Fitting a Minibinder to Calponin

The site on calponin, an actin-binding protein, posed a mixed chemical problem. Methionine and phenylalanine side chains lay beside charged residues and exposed backbone, so a binder had to cover nonpolar surface while leaving polar groups with partners or access to water.

Target sequence: MAPRNKEQEQEVLNWIFAVLGEKVPAGQYEDILKDGIVLCKLINKLAPGSVKKIQERGTNFQLMENIQRFQAAVKKYGVPEEEIFQTADLFERRNIPQVTLSLYALGRITQKHPEFTGPSLGPKMAEKNEREFTEEQLRAHEGHLNLQMGYNKGASQSGHGGFGNTRHM

Starting binder, 75 residues: PLNFNGIDVELFIRLMSKYLKPKNLELIRDFLKKMVNKGELTEETFRSYLRRSFNREMEVMTFYFFVDHLREQQQ

In silico complex, binder last:
């Protein structure tokens, strides 16, 4: 079996374009997403105004800026930074499965946004299972959840001199 | 194929200053000047330097900014 999951990729595309109110375009999954335009439109639908400028055409660098603006916007929307793919994962195809995992994480986070009333991605059954699993999961994952709950907020930006949502690296 | 040693280093650094901290700009400027002077700047030597010196996002973004600029310079 290939490391990529084509059923998940198609489910993600269907979700994205359902949120956008558009038909899924022809082409390869990673090619549809590569320039970051669709992704920036997606997060703007989920949280209007998240990406103020979307480069509709440009150099490779300018298209990668779309991806970086998407990354910053989904982090602000509530996706944990460790679940957000890096630019090279998509643009250089270094880890397409990670792109898919990030988009499922985004879909999960939309369930925490009551203002979003569009289509969902991922299991709806998780709400019931989450109540019963969360107590058992909390016992097993207590340290990880506490770290994620934002102790030491002083380093909340990408902070490591990367592109992120700042202009200086 | 692009001639990496033909880069206008000072112009590239000025354009890149919008994206990089001054300390990182200085490091890259010094590397580029050194390699251009030796005639040893290639895709491989530059990318290897960036990979050794910086994180993955900075490597990728700096490399593609350089290549985009070099293409414009040589067209």
């Amino acid at each position: 079996m290939a490391p990529r999951n084509k059923e998940q990729e198609q489910e993600v595309l269907n979700w994205i374009f359902a949120v956008l109110g558009e038909k899924v375009p022809a082409g390869q999954y990673e090619d549809i997403l590569k320039d970051g335009i669709v992704l920036c439109k997606l997060i703007n639908k989920l949280a209007p105004g998240s990406v103020k400028k979307i480069q509709e055409r440009g150099t490779n660098f300018q298209l990668m800026e779309n991806i970086q603006r998407f990354q910053a916007a989904v982090k602000k929307y509530g996706v944990p930074e460790e679940e957000i793919f890096q630019t090279a994962d998509l643009f250089e195809r270094r880890n397409i499965p990670q792109v898919t995992l990030s988009l499922y994480a985004l879909g999960r986070i939309t369930q925490k946004h009551p203002e979003f009333t569009g289509p969902s991605l991922g299991p709806k059954m998780a709400e019931k299972n989450e109540r019963e699993f969360t107590e058992e999961q909390l016992r097993a994952h207590e340290g990880h959840l506490n770290l994620q709950m934002g102790y030491n907020k002083g380093a909340s930006q990408s902070g490591h001199g990367g592109f992120g949502n700042t202009r200086h690296m | 194929p692009l001639n990496f040693n033909g880069i206008d280093v000072e112009l590239f650094i000025r354009l890149m200053s919008k994206y990089l901290k001054p300390k990182n700009l200085e490091l890259i400027r010094d590397f580029l000047k050194k390699m251009v002077n030796k005639g040893e700047l290639t895709e491989e030597t530059f990318r290897s330097y960036l990979r050794r010196s910086f994180n993955r996002e900075m490597e990728v973004m700096t490399f593609y900014f350089f290549v985009d600029h070099l293409r414009e310079q040589q067209q």

All structures, and all judgments of whether binding rose, fell or held steady, came from computation rather than measurement. Each mutant was made from the working design, the best so far, and its replacements were carried forward only if it improved on that design.

The first mutant had leucine in place of Met16, which grazed target Phe163 and Met169, and tryptophan in place of Val60, which rested on target Met64 and Ala88. Computed against the working design, the pair was strongly negative for binding. No reliable bound structure emerged. The bulky indole may have crowded the binder's fourth helix off the target, although neither replacement was tested alone.

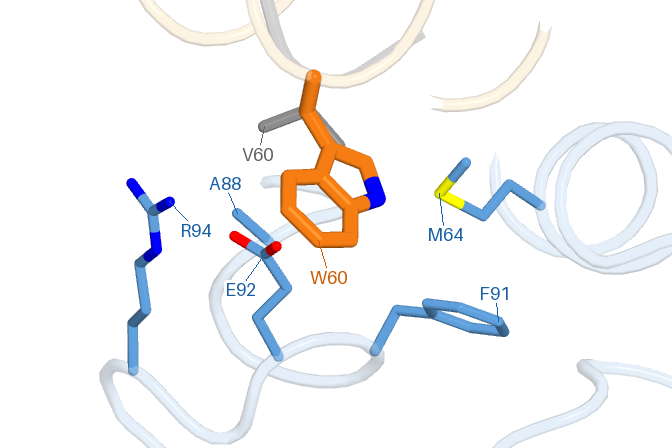
Tryptophan (orange) in place of Val60 (gray), overlaid on the earlier pose, near target Met64, Ala88 and Glu92 (blue). In every panel, a dashed line is a polar contact in that particular model; the text counts only contacts that most of the models share.

Next, on the fourth helix, came leucine in place of Glu57 and isoleucine in place of Arg71. The glutamate hydrogen-bonded to the side chain and backbone of target Thr87, while the arginine scarcely reached target Asn60. The predicted result was much poorer binding. The binder could not be placed with confidence, plausibly because a leucine side chain cannot accept hydrogen bonds.

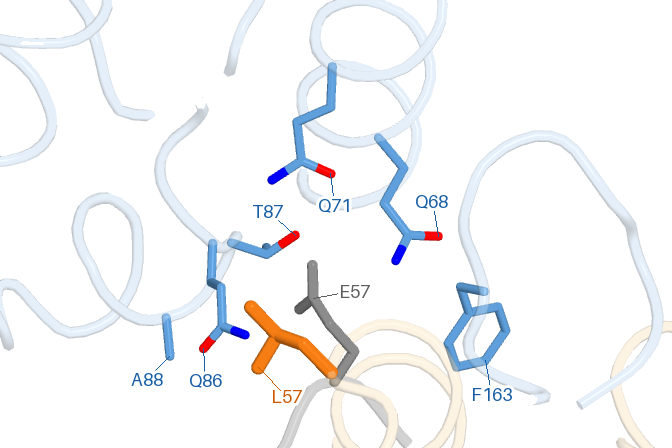
Leucine in place of Glu57, overlaid on the earlier pose, near target Gln86 and Thr87.

Glutamine in place of Arg47 altered a third-helix residue that formed a salt bridge with target Glu92, close to the like charge of target Arg94. Predicted affinity was far lower than the working design's, and the complex was uncertain. The salt bridge apparently outweighed any repulsion.

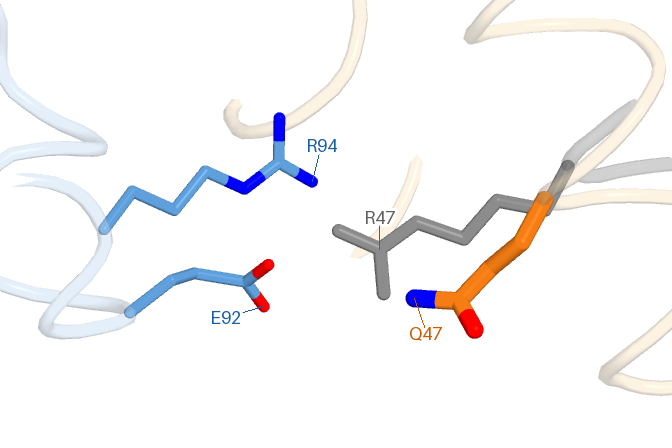
Glutamine in place of Arg47, near target Glu92 and Arg94.

Histidine in place of Leu20, a loop residue lying against target Met169, was paired with lysine in place of Val60, the neighbor of target Met64 and Ala88. Relative to the working design, this mutant was expected to bind far worse. It found no convincing position, perhaps because polar or charged groups were costly to bury at these nonpolar contacts.

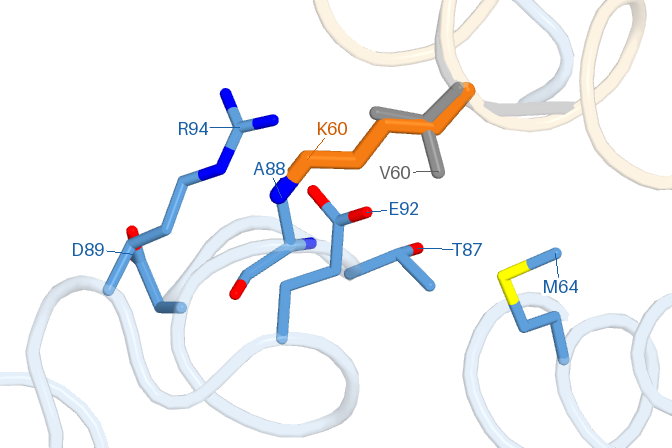
Lysine in place of Val60, overlaid on the earlier pose, near target Met64, Ala88 and Arg94.

Another mutant had alanine in place of Leu20, beside target Met169, and phenylalanine in place of Tyr64. This fourth-helix tyrosine lay against target Asn60, Met64 and Glu92, hydrogen-bonding to the glutamate. The computed effect on binding was negative. No dependable complex was obtained; the smaller loop side chain, the missing hydroxyl or both could have been responsible.

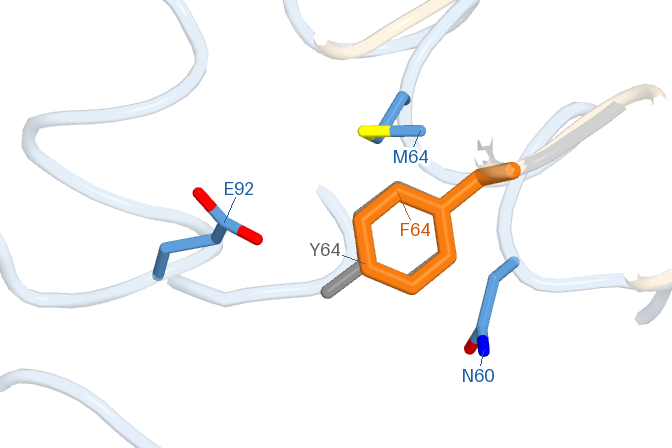
Phenylalanine in place of Tyr64, overlaid on the earlier pose, near target Asn60, Met64 and Glu92.

Phenylalanine in place of Met61 changed a fourth-helix residue nestled among target Phe61, Met64, Gln68 and Phe163. The prediction was much poorer binding, with no well-defined complex. A rigid ring probably could not follow the space occupied by flexible methionine.

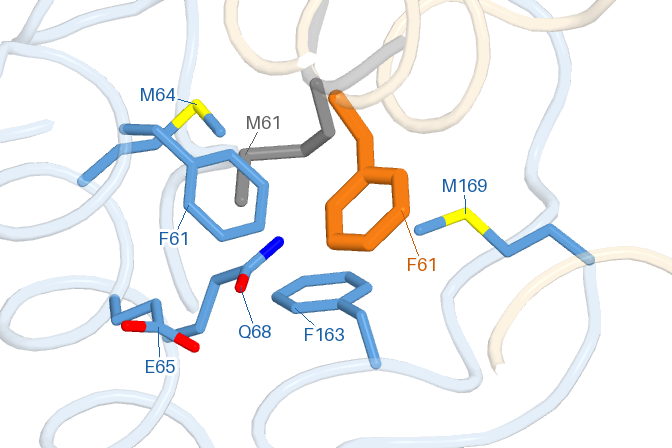
Phenylalanine in place of binder Met61, among target Phe61, Met64, Gln68 and Phe163.

Threonine in place of Met61 was then combined with phenylalanine in place of Tyr64; both original residues touched target Met64. Modelled affinity fell far below the working design's, and placement was unreliable. Short, polar threonine may have left the methionine's space unfilled, though the lost tyrosine hydroxyl could also have contributed.

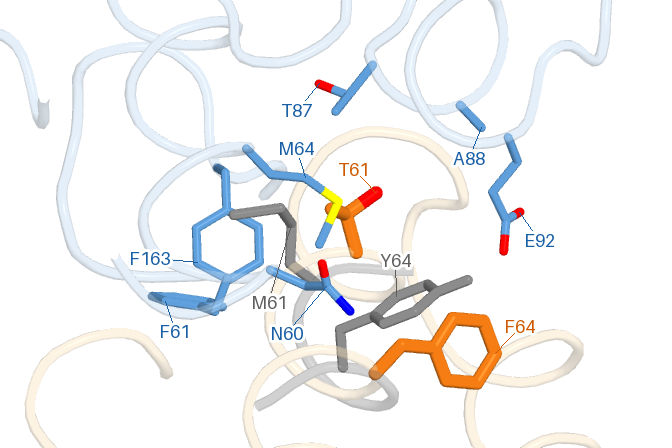
Threonine and phenylalanine in place of Met61 and Tyr64, overlaid on the earlier pose, near target Phe61, Met64 and Glu92.

Leucine in place of Tyr19 accompanied asparagine in place of Glu57, the partner of target Thr87. The loop tyrosine covered target Phe61 and Phe163 and bonded backbone to backbone with target Met169. Compared with the working design, the mutant was predicted to bind far worse. Its contacts were uncertain, but leucine may have covered less aromatic surface, and asparagine may have lacked glutamate's reach and charge.

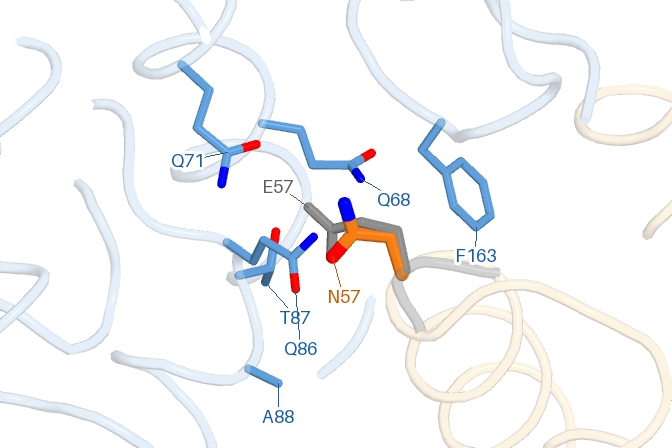
Asparagine in place of Glu57, overlaid on the earlier pose, near target Gln68, Gln71 and Thr87.

Threonine in place of Ser53 added a methyl group at a third-helix position with no persistent target contact. The computed effect was positive for binding, and Thr53 entered the working design. It only brushed target Asn152, too little to explain the gain.

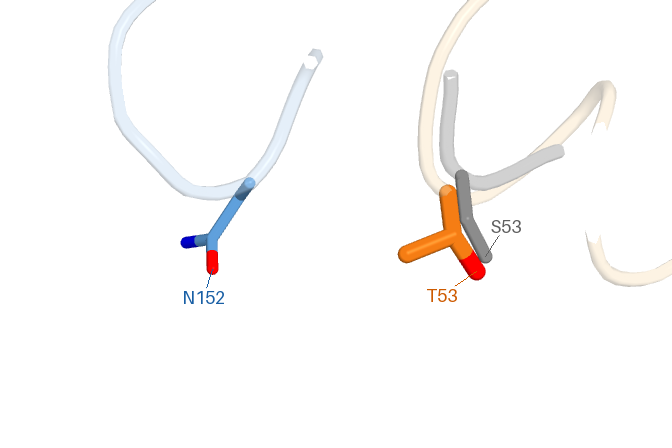
Threonine in place of Ser53, near target Asn152, with the old binder overlaid on the new pose.

Alanine in place of Ser17, which lacked a regular target partner, came with histidine in place of Phe54, which grazed target Asn152 and Lys153 from the third helix. The modelled result was much poorer binding. Neither new residue held a target contact, and the binder shifted. The phenylalanine may have supported the binder's own fold.

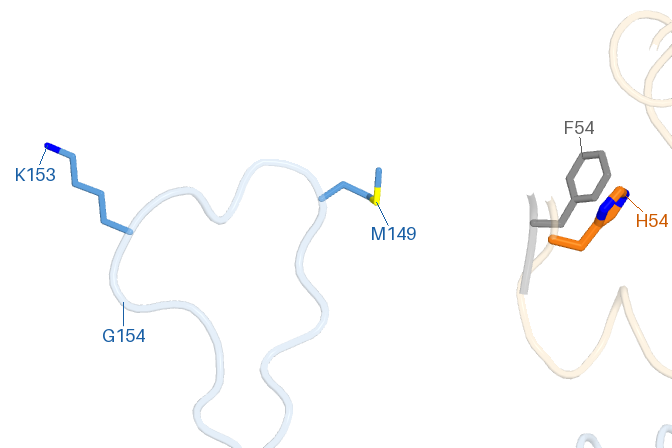
Histidine in place of Phe54, with target Met149, Lys153 and Gly154.

Tryptophan in place of Lys18, a loop residue just reaching target Arg167, was paired with glutamine in place of Asp68. This fourth-helix aspartate hydrogen-bonded to target Thr59 and the backbone of target Phe61. Predicted affinity was far lower, and no trustworthy complex resulted. A short carboxylate suits the exposed amides at the start of a helix, so glutamine may have served poorly, though tryptophan's bulk could also have interfered.

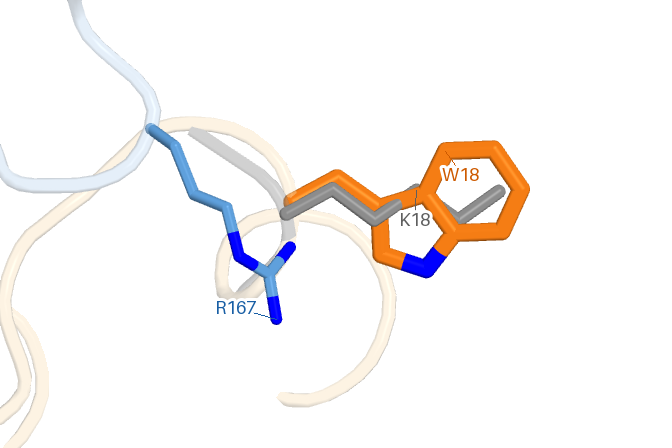
Tryptophan in place of Lys18, overlaid on the earlier pose, near target Arg167.

Lysine in place of Arg14, which had no lasting target contact, accompanied glycine in place of Leu27, which leaned on target Tyr151. Relative to the working design, binding was expected to be far worse. Neither new residue engaged the target, and the binder moved. Its Asp68 gained a hydrogen bond to the backbone of target Asn60, but its Tyr19 and Lys21 lost their backbone bonds to target Met169. Glycine may have loosened the second helix and adjoining loop.

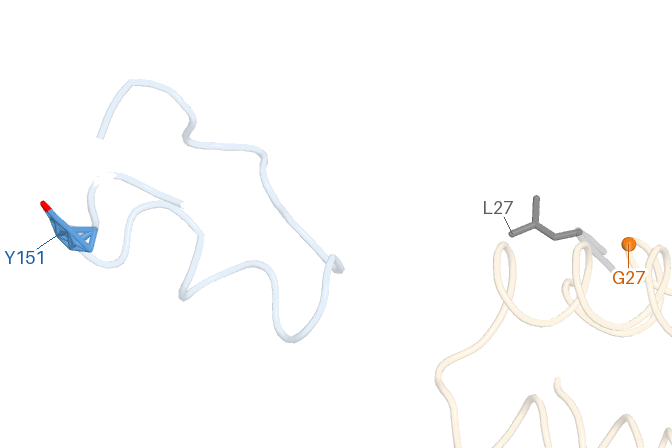
Glycine in place of Leu27, with target Tyr151.

Tyrosine in place of Phe65 added a hydroxyl to a fourth-helix ring resting on target Phe61. The computed effect was strongly negative for binding. The ring kept its partner, and binder Asp68 gained a hydrogen bond to the backbone of target Asn60, so the contacts did not explain the decline.

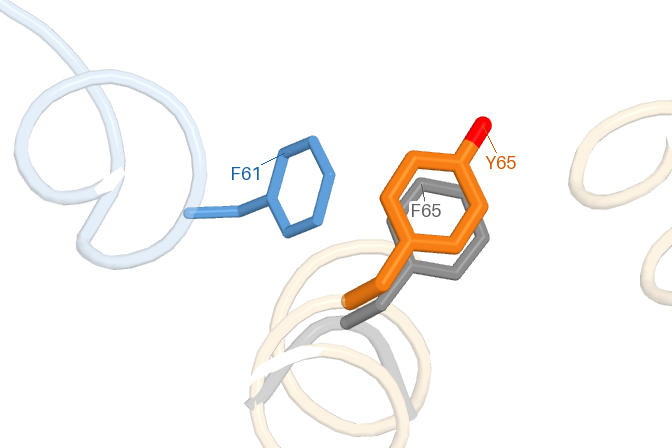
Tyrosine in place of Phe65, beside target Phe61.

Leucine in place of Lys18 removed a positive charge that skimmed target Arg167. The prediction was poorer binding. Leucine made no stable target contact, and binder Glu59 lost a salt bridge to target Arg94, suggesting an indirect effect.

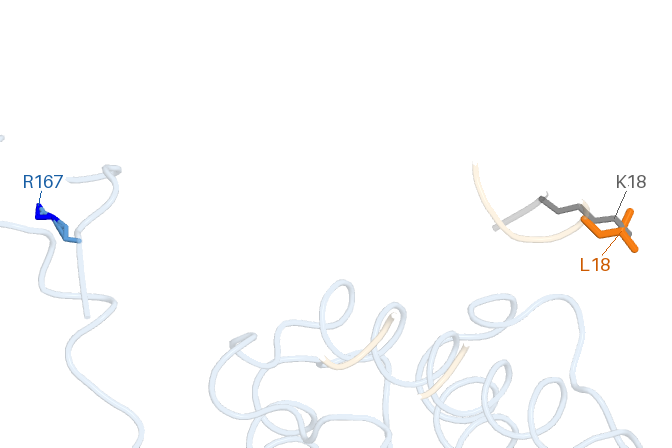
Leucine in place of Lys18, with target Arg167.

Valine in place of Leu20, against target Met169, came with threonine in place of Val60, which then touched target Met64, Ala88 and Glu92. Predicted affinity was higher than the working design's, and both replacements were kept. Val20 still met target Met169, while Thr60 lay against target Met64, Thr87 and Ala88. These compact, branched side chains probably preserved the fit, though their contributions were not separated. The bridge from binder Glu59 to target Arg94 disappeared here too, so it seemed dispensable.

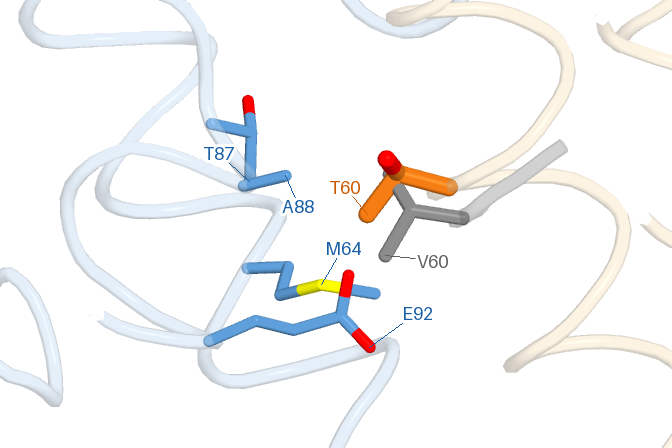
Threonine in place of Val60, near target Met64, Thr87, Ala88 and Glu92.

Phenylalanine in place of Met16, a first-helix residue by then without consistent target contact, was combined with tyrosine in place of Phe65, against target Phe61. Relative to the working design, the mutant was predicted to bind better, and both replacements were retained. Binder Phe16 and Met61 now reached target Met169, and Tyr65 stayed on target Phe61, although Tyr19 lost a backbone bond to target His168. Fuller enclosure of the target methionine may have helped. Tyr65 alone had fared badly, but binder positions 20 and 60 had since changed, so Phe16 could not take sole credit.

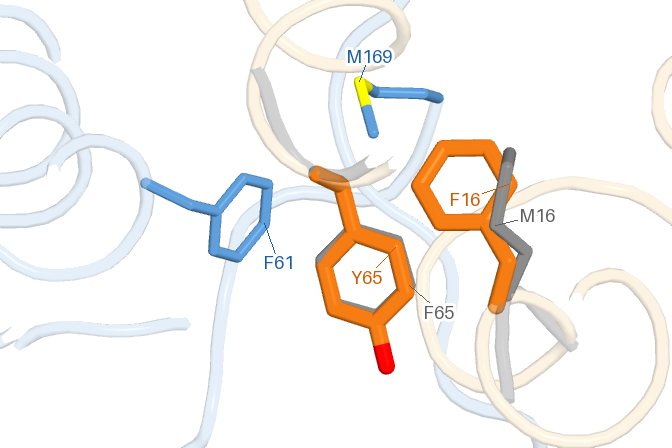
Phenylalanine and tyrosine in place of Met16 and Phe65, near target Met169 and Phe61, with the old binder overlaid on the new pose.

This mutant was the best overall, carrying Phe16, Val20, Thr53, Thr60 and Tyr65. Its interface was confidently modelled, and its predicted binding was far better than the starting design's.

Final binder: PLNFNGIDVELFIRLFSKYVKPKNLELIRDFLKKMVNKGELTEETFRSYLRRTFNREMETMTFYYFVDHLREQQQ

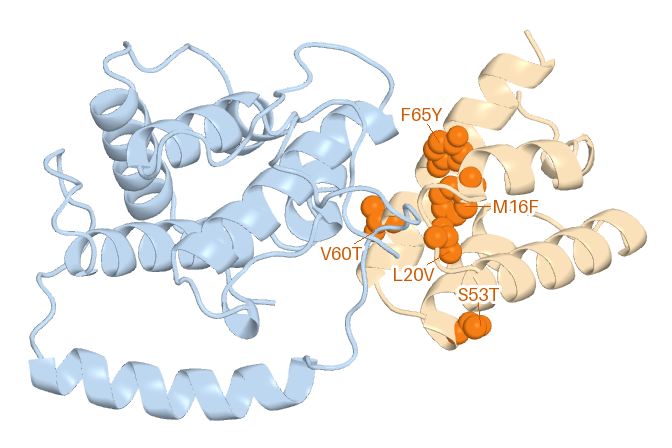
The final complex, with calponin pale blue, the binder pale orange and side chains that differed from the start as orange spheres.

The predictions favored an interface built on the binder's fourth helix: flexible Met61 against target Phe61 and Met64, a compact residue at 60 beside target Ala88, and aromatic rings at 64 and 65. Around these, they favored polar anchors, with binder Glu57 on target Thr87, Asp68 on target Thr59 and the Phe61 backbone, and Arg47 and the Tyr64 hydroxyl on target Glu92. Target Met169 was best served by nonpolar side chains at binder positions 16, 20, 58 and 61, together with backbone hydrogen bonds from 19 and 21.

Single replacements argued against glutamine at binder position 47, phenylalanine at 61 and leucine at 18, while tyrosine at 65 was favored only alongside other changes. Paired replacements suggested, less directly, avoiding bulk or positive charge at 60, loss of the carboxylates at 57 and 68, and loss of the hydrophobic side chains at 27 and 54.